Scientist: Exposed leucines and methionines offer little to hydrogen-bond with, so how does a nanobody hold a site built around them? The target is a Bacteroidales virulence protein, possibly one domain of it.

Target sequence: MDRGIITISDTGTVFMPAISVWMTQPEIADLFGVYCSDIRKAIRSIYKAHEADEQETMRCISNDDRTSMDVYSLEMVINIAFRLRSRESLYFRQHLMRVLHPDNKNTDCLLLYMTGYKERMLFS

Starting nanobody: QVQLQESGGGLVQAGGSLRLSCTTSGFTGIILILSWFRQAPGEEREFVGAIDVVNGGTDYADSVKGRFTISRDNAKNTFYLQMNSLKTEDTAVYYCAARGLRLSSSGQLIRIDYWGQGTQVTVSS

Predicted complex (target, then binder):
Amino acid sequence: MDRGIITISDTGTVFMPAISVWMTQPEIADLFGVYCSDIRKAIRSIYKAHEADEQETMRCISNDDRTSMDVYSLEMVINIAFRLRSRESLYFRQHLMRVLHPDNKNTDCLLLYMTGYKERMLFS
Amino acid sequence: QVQLQESGGGLVQAGGSLRLSCTTSGFTGIILILSWFRQAPGEEREFVGAIDVVNGGTDYADSVKGRFTISRDNAKNTFYLQMNSLKTEDTAVYYCAARGLRLSSSGQLIRIDYWGQGTQVTVSS
Repeated sequence: MDRGIITISDTGTVFMPAISVWMTQPEIADLFGVYCSDIRKAIRSIYKAHEADEQETMRCISNDDRTSMDVYSLEMVINIAFRLRSRESLYFRQHLMRVLHPDNKNTDCLLLYMTGYKERMLFS
Repeated sequence: QVQLQESGGGLVQAGGSLRLSCTTSGFTGIILILSWFRQAPGEEREFVGAIDVVNGGTDYADSVKGRFTISRDNAKNTFYLQMNSLKTEDTAVYYCAARGLRLSSSGQLIRIDYWGQGTQVTVSS
């Protein structure tokens, strides 16, 4: 199964894959510059709060050596990003804000407003 | 097929209260912002308030701040507009809206906005 993997450069550029995003916990930890335990904790919290549907956001896939791994969808990666305080998670959220608010002159989209206090550092 | 359905509109006397509901279904992407807008006859559609789906933060237009409250029930895929201390100026068709993201076949994040059909709120003096 081909899987889309998101990466962030040292300068904060977010690279979105051309195919569907499905990432393992270690891949998400590498993306956001945190430990796998941080990712497990975030995932547990998201599902406990019913903020994502486990059947829609997680799959178990088989490797060629008969091992398996859990992979998580783009929806889950986004939810995890909002629970982290790492620099990489801030770059990722900033990227989302640019997509959601492409015209800074005249928008009623409130993601920038609602995260603006915490995201102030990203614009300096 | 994406569906937003408003309910709870009606006739109410000034000073009264009303709660609108918006049920969301059929989304193939990710919803990040849920909003209420309103439009009075002969006027442009105006922002009422919004909730950030991920962190629960809210914002309101100055004209309704302190009187209207947005809340959400994640288990029911429903969000609400609680309207208190209603004025005749609040008379309008109220729309719920959702702003989300989808990944295109070319790997670009695409903003998608969806709108409900509207529910009439009439405030009599």

Colleague: Every structure and binding effect here comes from computation rather than measurement. Each mutant is compared with the template, the best design so far. Swaps are always in the binder, and numbering is sequential along each chain, without an antibody scheme.

Scientist: Quick check on I to D at position 30 with D to A at 52: predicted gain, loss or wash?

Colleague: Loss. In the template, I30 in CDR1 rests on target L74 and E75, and D52 in CDR2 on target M114. The mutant has no reliable pose. An aspartate near target E75 may be repelled, but either swap could be responsible.

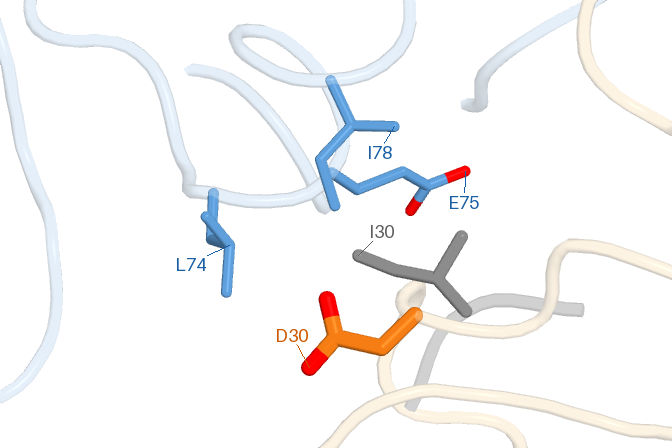
I to D at position 30 beside target L74, E75 and I78, with the old side chain gray, the new one orange and target residues blue. Each close-up shows one of several predicted models, with close polar atoms joined by dashes; the description keeps to bonds found in a majority of the models.

Scientist: I'm curious whether N to I at position 55 with L to I at 109 leaves the target bound more firmly in the model.

Colleague: No, far less firmly. Binder N55 has no steady contact, while L109 in CDR3 lies against target M16 and V99. Isoleucine branches closer to the backbone and may fit there poorly, though no dependable pose confirms that.

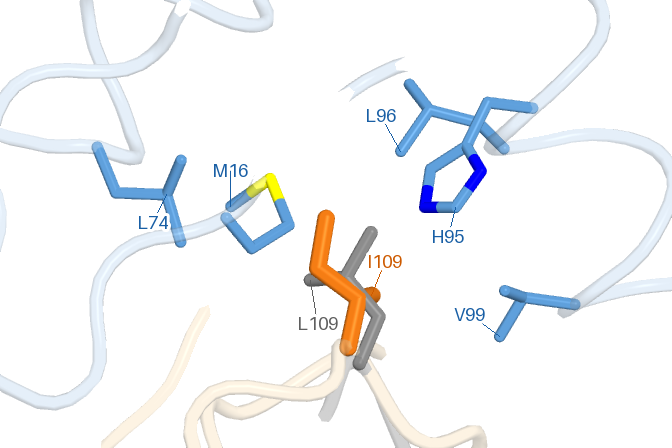
L to I at position 109, with target M16, H95, L96 and V99.

Scientist: Could you check whether I to L at position 30 with G to P at 57 gives the target a stronger predicted partner?

Colleague: No, a weaker one, with uncertain placement. Leucine changes the shape that meets target L74 and E75. Binder G57 makes no lasting contact, but proline there could strain the CDR2 backbone.

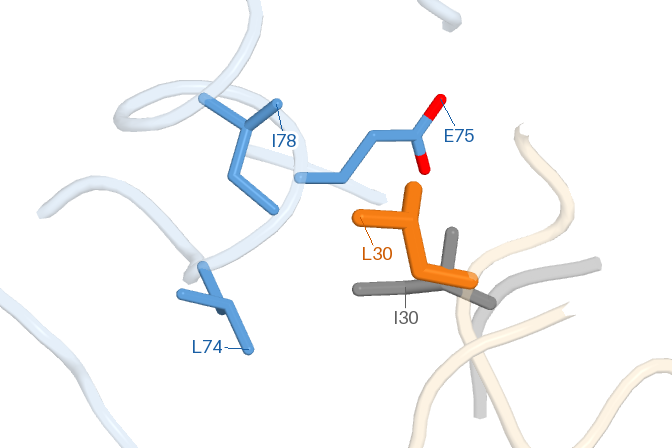
I to L at position 30, near target L74, E75 and I78.

Scientist: Would L to W at position 32 with G to E at 107 be preferred over the template?

Colleague: No, the template is predicted to bind far better. Its L32 meets target L100, and its G107 grazes target M16, P17 and A18. Both swaps add bulk, so crowding is plausible, but the mutant's pose is unresolved.

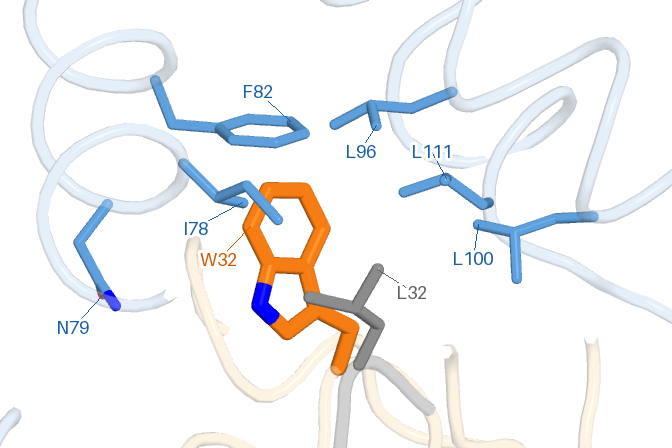
L to W at position 32, laid onto the template's pose, with target I78, F82, L96 and L100.

Scientist: L to V at position 101 with I to L at 110: gain, loss or wash?

Colleague: A large predicted gain, making this the template. Binder L101 sits against target V99 and L100, whereas V101 meets target L96 and L100. The pose shifts, and binder L32 also reaches target L96. Position 110 only brushes target V99 either way. The shorter valine may let the loops settle closer, though neither swap is tested alone.

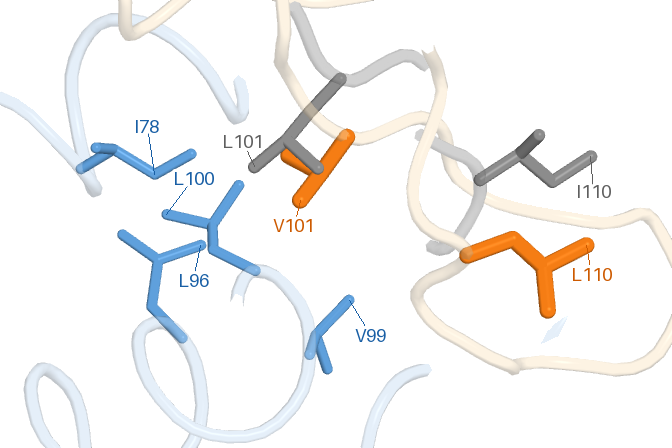
L to V at position 101 and I to L at 110, with target L96, V99 and L100.

Scientist: Does L to F at position 103 with L to K at 110 hold the target more firmly?

Colleague: No, far less firmly in the prediction, with no trustworthy pose. Binder L103 leans on target M16, where a rigid ring may not fit, and lysine at 110 would bring charge near the nonpolar target V99.

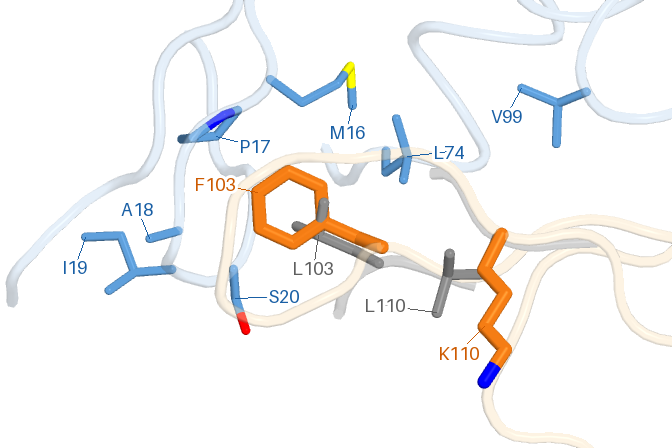
L to F at position 103 and L to K at 110, laid onto the template's pose, with target M16 and V99.

Scientist: Does S to F at position 35 with R to E at 111 make a stronger partner?

Colleague: No, a much weaker one is predicted, and it cannot be placed reliably. Binder S35 skims target L110 and F123, while R111 lies along target V99, L100 and P102. Phenylalanine needs more room, and glutamate shortens the side chain and reverses its charge. Either could hurt.

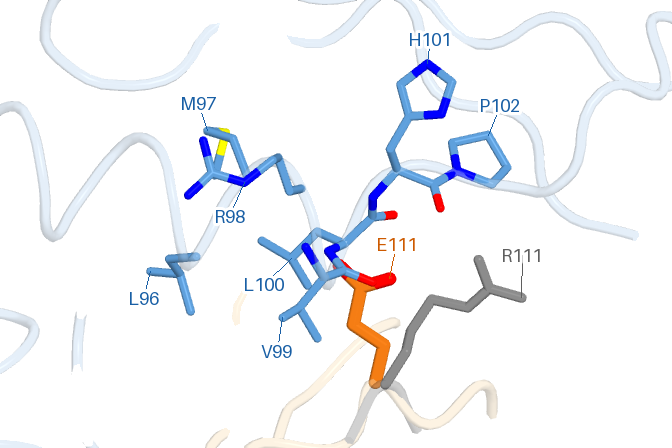
R to E at position 111, overlaid on the template's pose, with target V99, L100 and P102.

Scientist: Would A to V at position 50 with V to I at 54 be preferred for engaging the target?

Colleague: Yes, it is predicted to bind better and becomes the template. Binder V54 touches target F82; in a shifted pose, I54 keeps that contact and adds target N79. Position 50 trades a faint contact with target L110 for one with M114. Isoleucine's extra carbon may fill space against the helix, though V50 could contribute.

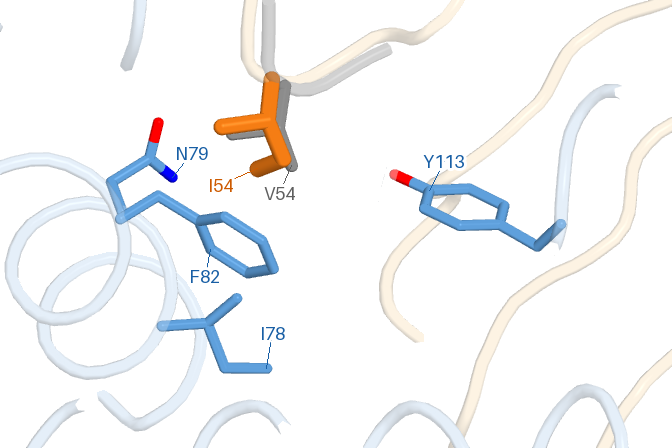
V to I at position 54, with target I78, N79, F82 and Y113.

Scientist: Quick check on T to S at position 58 with R to W at 99: gain, loss or wash?

Colleague: A predicted loss. Binder R99 contacts target L100 and Y117, while W99 meets target P102, C109 and L112. Position 58 loses its light touch on target M114. As the pose moves, binder D52 gains target Y117 and binder W115 leaves target F123. The new contacts apparently fail to repay those lost.

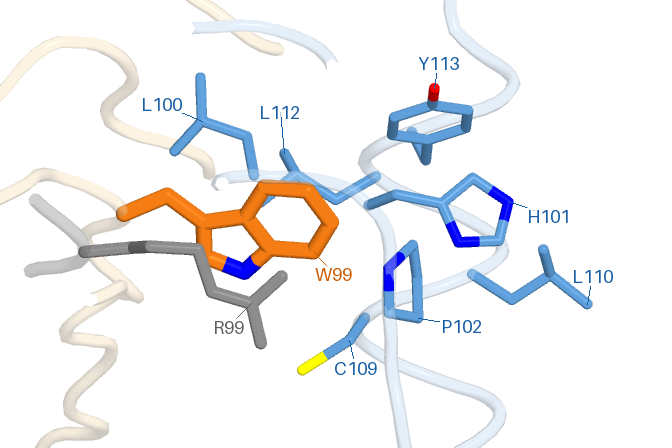
R to W at position 99, with target L100, P102, C109 and L112.

Scientist: I'm curious whether I to V at position 33 with L to Y at 109 binds the target more firmly.

Colleague: No, far less firmly in the model, without a settled pose. Binder I33 nestles against target Y113, M114 and Y117, and binder L109 against target M16 and V99. Valine may leave a gap at the first site, and tyrosine may overfill the second.

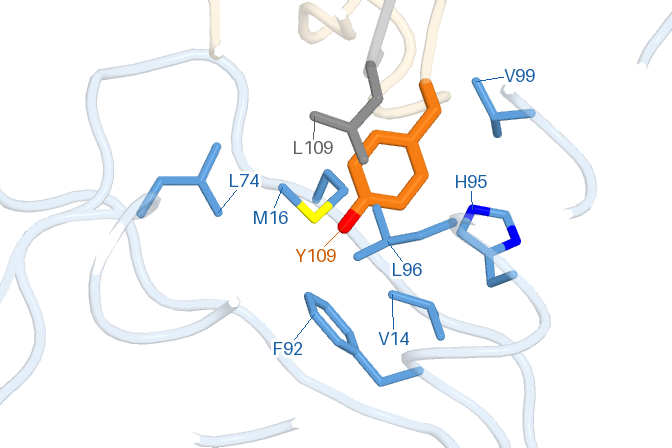
L to Y at position 109, with target M16, F92, H95 and V99.

Scientist: Could you check whether A to S at position 98 with R to H at 111 gives a stronger partner?

Colleague: No, a far weaker one by prediction. Binder A98 has no stable target contact, and R111 rests on target L100 in this template. Histidine may lack arginine's reach, but the mutant's geometry is too uncertain to tell.

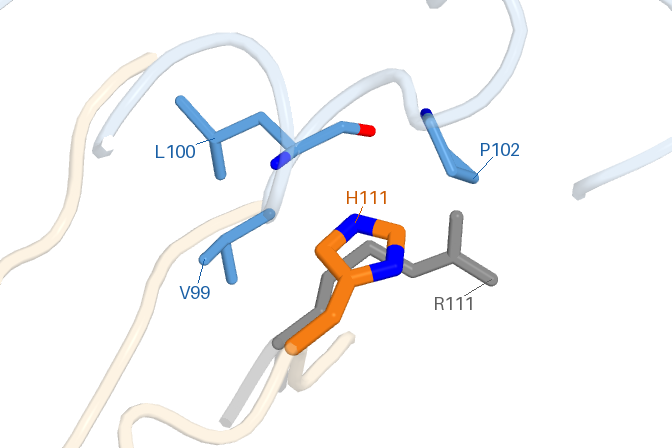
R to H at position 111, laid onto the template's pose, with target V99, L100 and P102.

Scientist: Would I to D at position 54 with S to N at 106 be preferred?

Colleague: No, the template's computed binding is far better. Position 54 gives up target N79 and F82 for a salt bridge to target K118, while position 106 still grazes target A18. The pose shifts: binder I33, S35 and F37 gain target K118, M114 and L110 respectively, and binder W115 loses target F123. A new charge pair seems a poor exchange for nonpolar packing here.

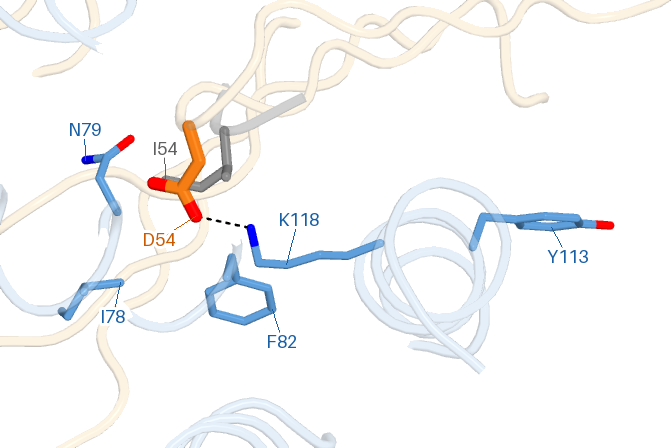
I to D at position 54, with target N79, F82 and K118.

Scientist: I to Q at position 54 with D to L at 113: gain, loss or wash?

Colleague: A large predicted loss, with no credible pose. Glutamine would put a polar amide where isoleucine covers target N79 and F82, which may be costly to bury. Binder D113 only brushes target Y117 and L122, but replacing it could also disturb CDR3.

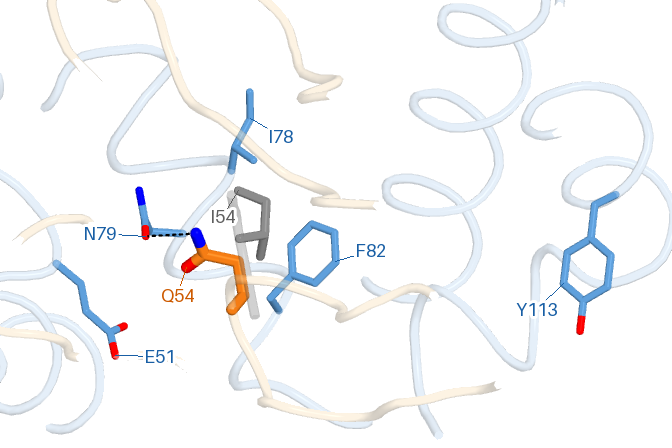
I to Q at position 54, with target E51, N79 and F82.

Scientist: Does V to I at position 101 with R to W at 111 leave the target more firmly bound?

Colleague: No, much less firmly, the model suggests, and its placement is unclear. Binder V101 fits against target L96 and L100, and binder R111 shares that L100. Bulkier side chains at both positions may crowd the same leucine.

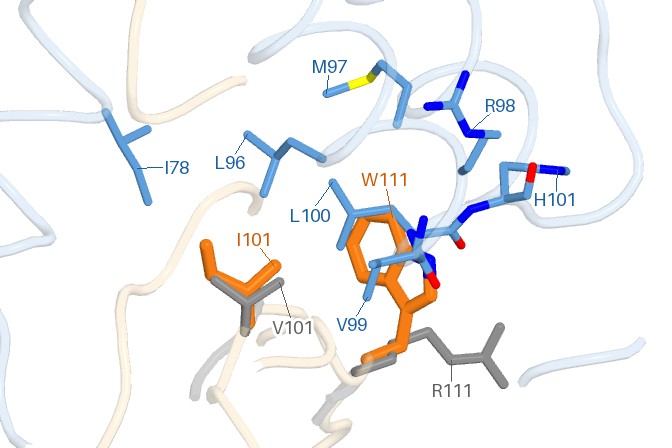
V to I at position 101 and R to W at 111, overlaid on the template's pose, with target L96, V99 and L100.

Scientist: Does I to H at position 30 with A to F at 98 give the target a stronger partner?

Colleague: No, a much weaker one is expected. Histidine brings a polar ring to the contact with target L74 and E75. Binder A98 lacks a steady contact, so phenylalanine might disrupt the loop itself. No reliable pose separates these explanations.

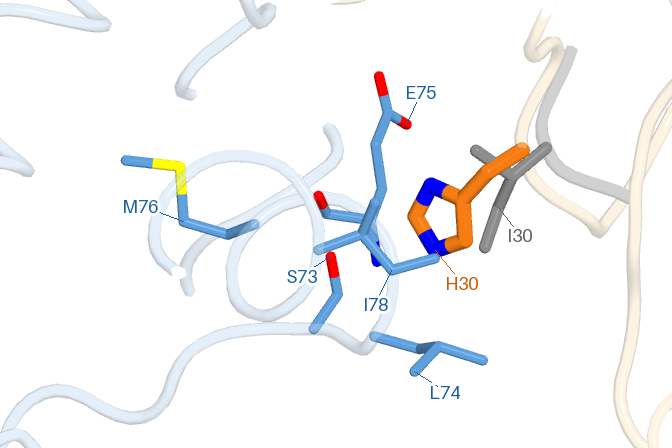
I to H at position 30, laid onto the template's pose, with target L74, E75 and I78.

Scientist: Would R to G at position 99 with D to E at 113 be preferred over the template?

Colleague: No, the template is predicted to bind far better. Position 99 loses target L100 and Y117 and merely skims L111. Position 113 moves its faint contacts from target Y117 and L122 to D108, C109 and L111. In the shifted pose, binder I30 and F37 gain target I78 and L110, but binder L32 and W115 lose target L96 and F123. Arginine may help hold the binder's orientation.

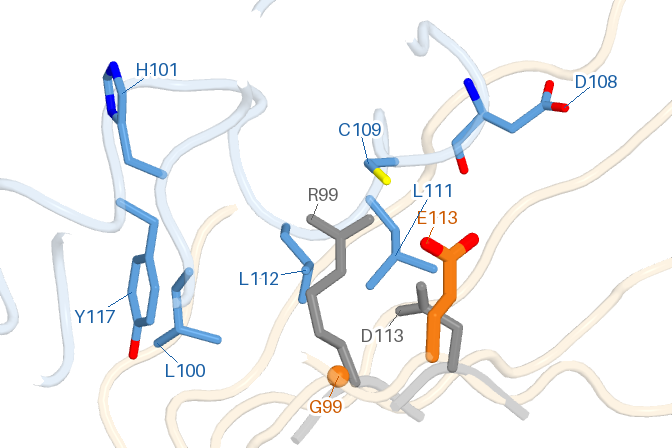
R to G at position 99 and D to E at 113, with target L100, D108, L111 and Y117.

Scientist: Quick check on D to L at position 52 with V to T at 53: gain, loss or wash?

Colleague: A predicted gain, and both swaps are kept. Binder L52 meets target L110 and M114 just as D52 does, probably suiting those nonpolar neighbors better than a carboxylate. Binder T53 lightly touches target E51, whereas V53 has no steady contact, so the credit may be shared.

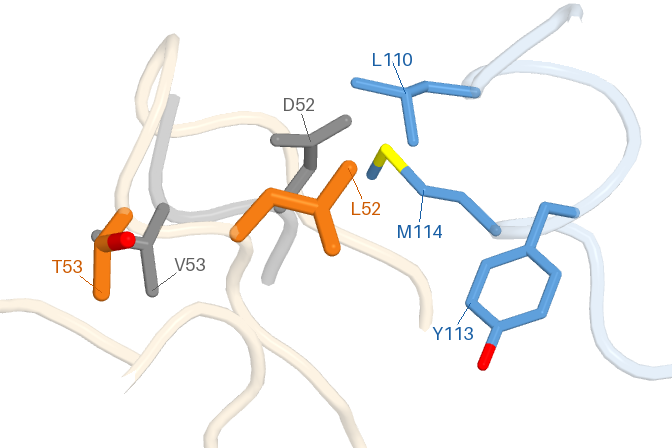
D to L at position 52 and V to T at 53, with target L110, Y113 and M114.

Scientist: Which design ranks highest overall?

Colleague: The one carrying V50, L52, T53, I54, V101 and L110. It is predicted to bind far better than the start, with a confidently modelled interface.

Its sequence: QVQLQESGGGLVQAGGSLRLSCTTSGFTGIILILSWFRQAPGEEREFVGVILTINGGTDYADSVKGRFTISRDNAKNTFYLQMNSLKTEDTAVYYCAARGVRLSSSGQLLRIDYWGQGTQVTVSS

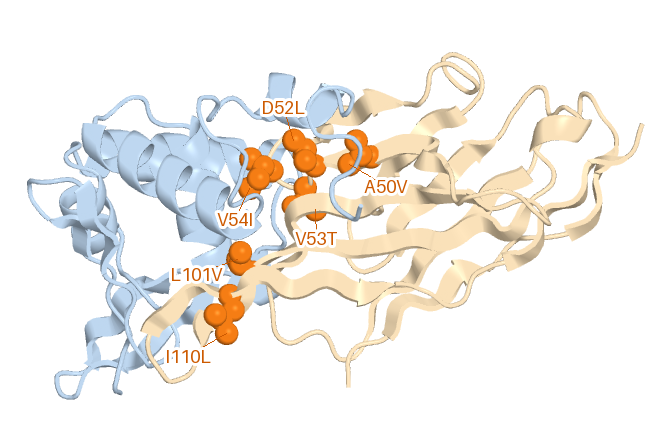
The whole final complex, with the target pale blue, the binder pale orange and side chains that differ from the start as orange spheres.

Scientist: So what does this target want from a binder?

Colleague: The predictions favor closely fitted aliphatic side chains. Binder L32 and V101 cover target L96 and L100, and binder I30 covers target L74 and E75. In CDR2, L52 meets target L110 and M114, and I54 meets target F82. Binder L103 and L109 share target M16, with L109 also on target V99. Binder S35, F37 and A97 gather around target F123, and framework N74 touches target H50.

They also favor keeping two arginines. Binder R99 lies against target L100 and F123 and hydrogen-bonds to target H101 and the L100 backbone, while binder R111 rests on target V99 and L100.

Mutants with charged or polar residues at binder positions 30 or 54, aromatic rings at 32, 103 or 109, or either arginine replaced all rank lower, as do those exchanging leucine and isoleucine at 30 or 109. Those are the changes to avoid, though each comes paired with another swap, so its individual cost remains an inference.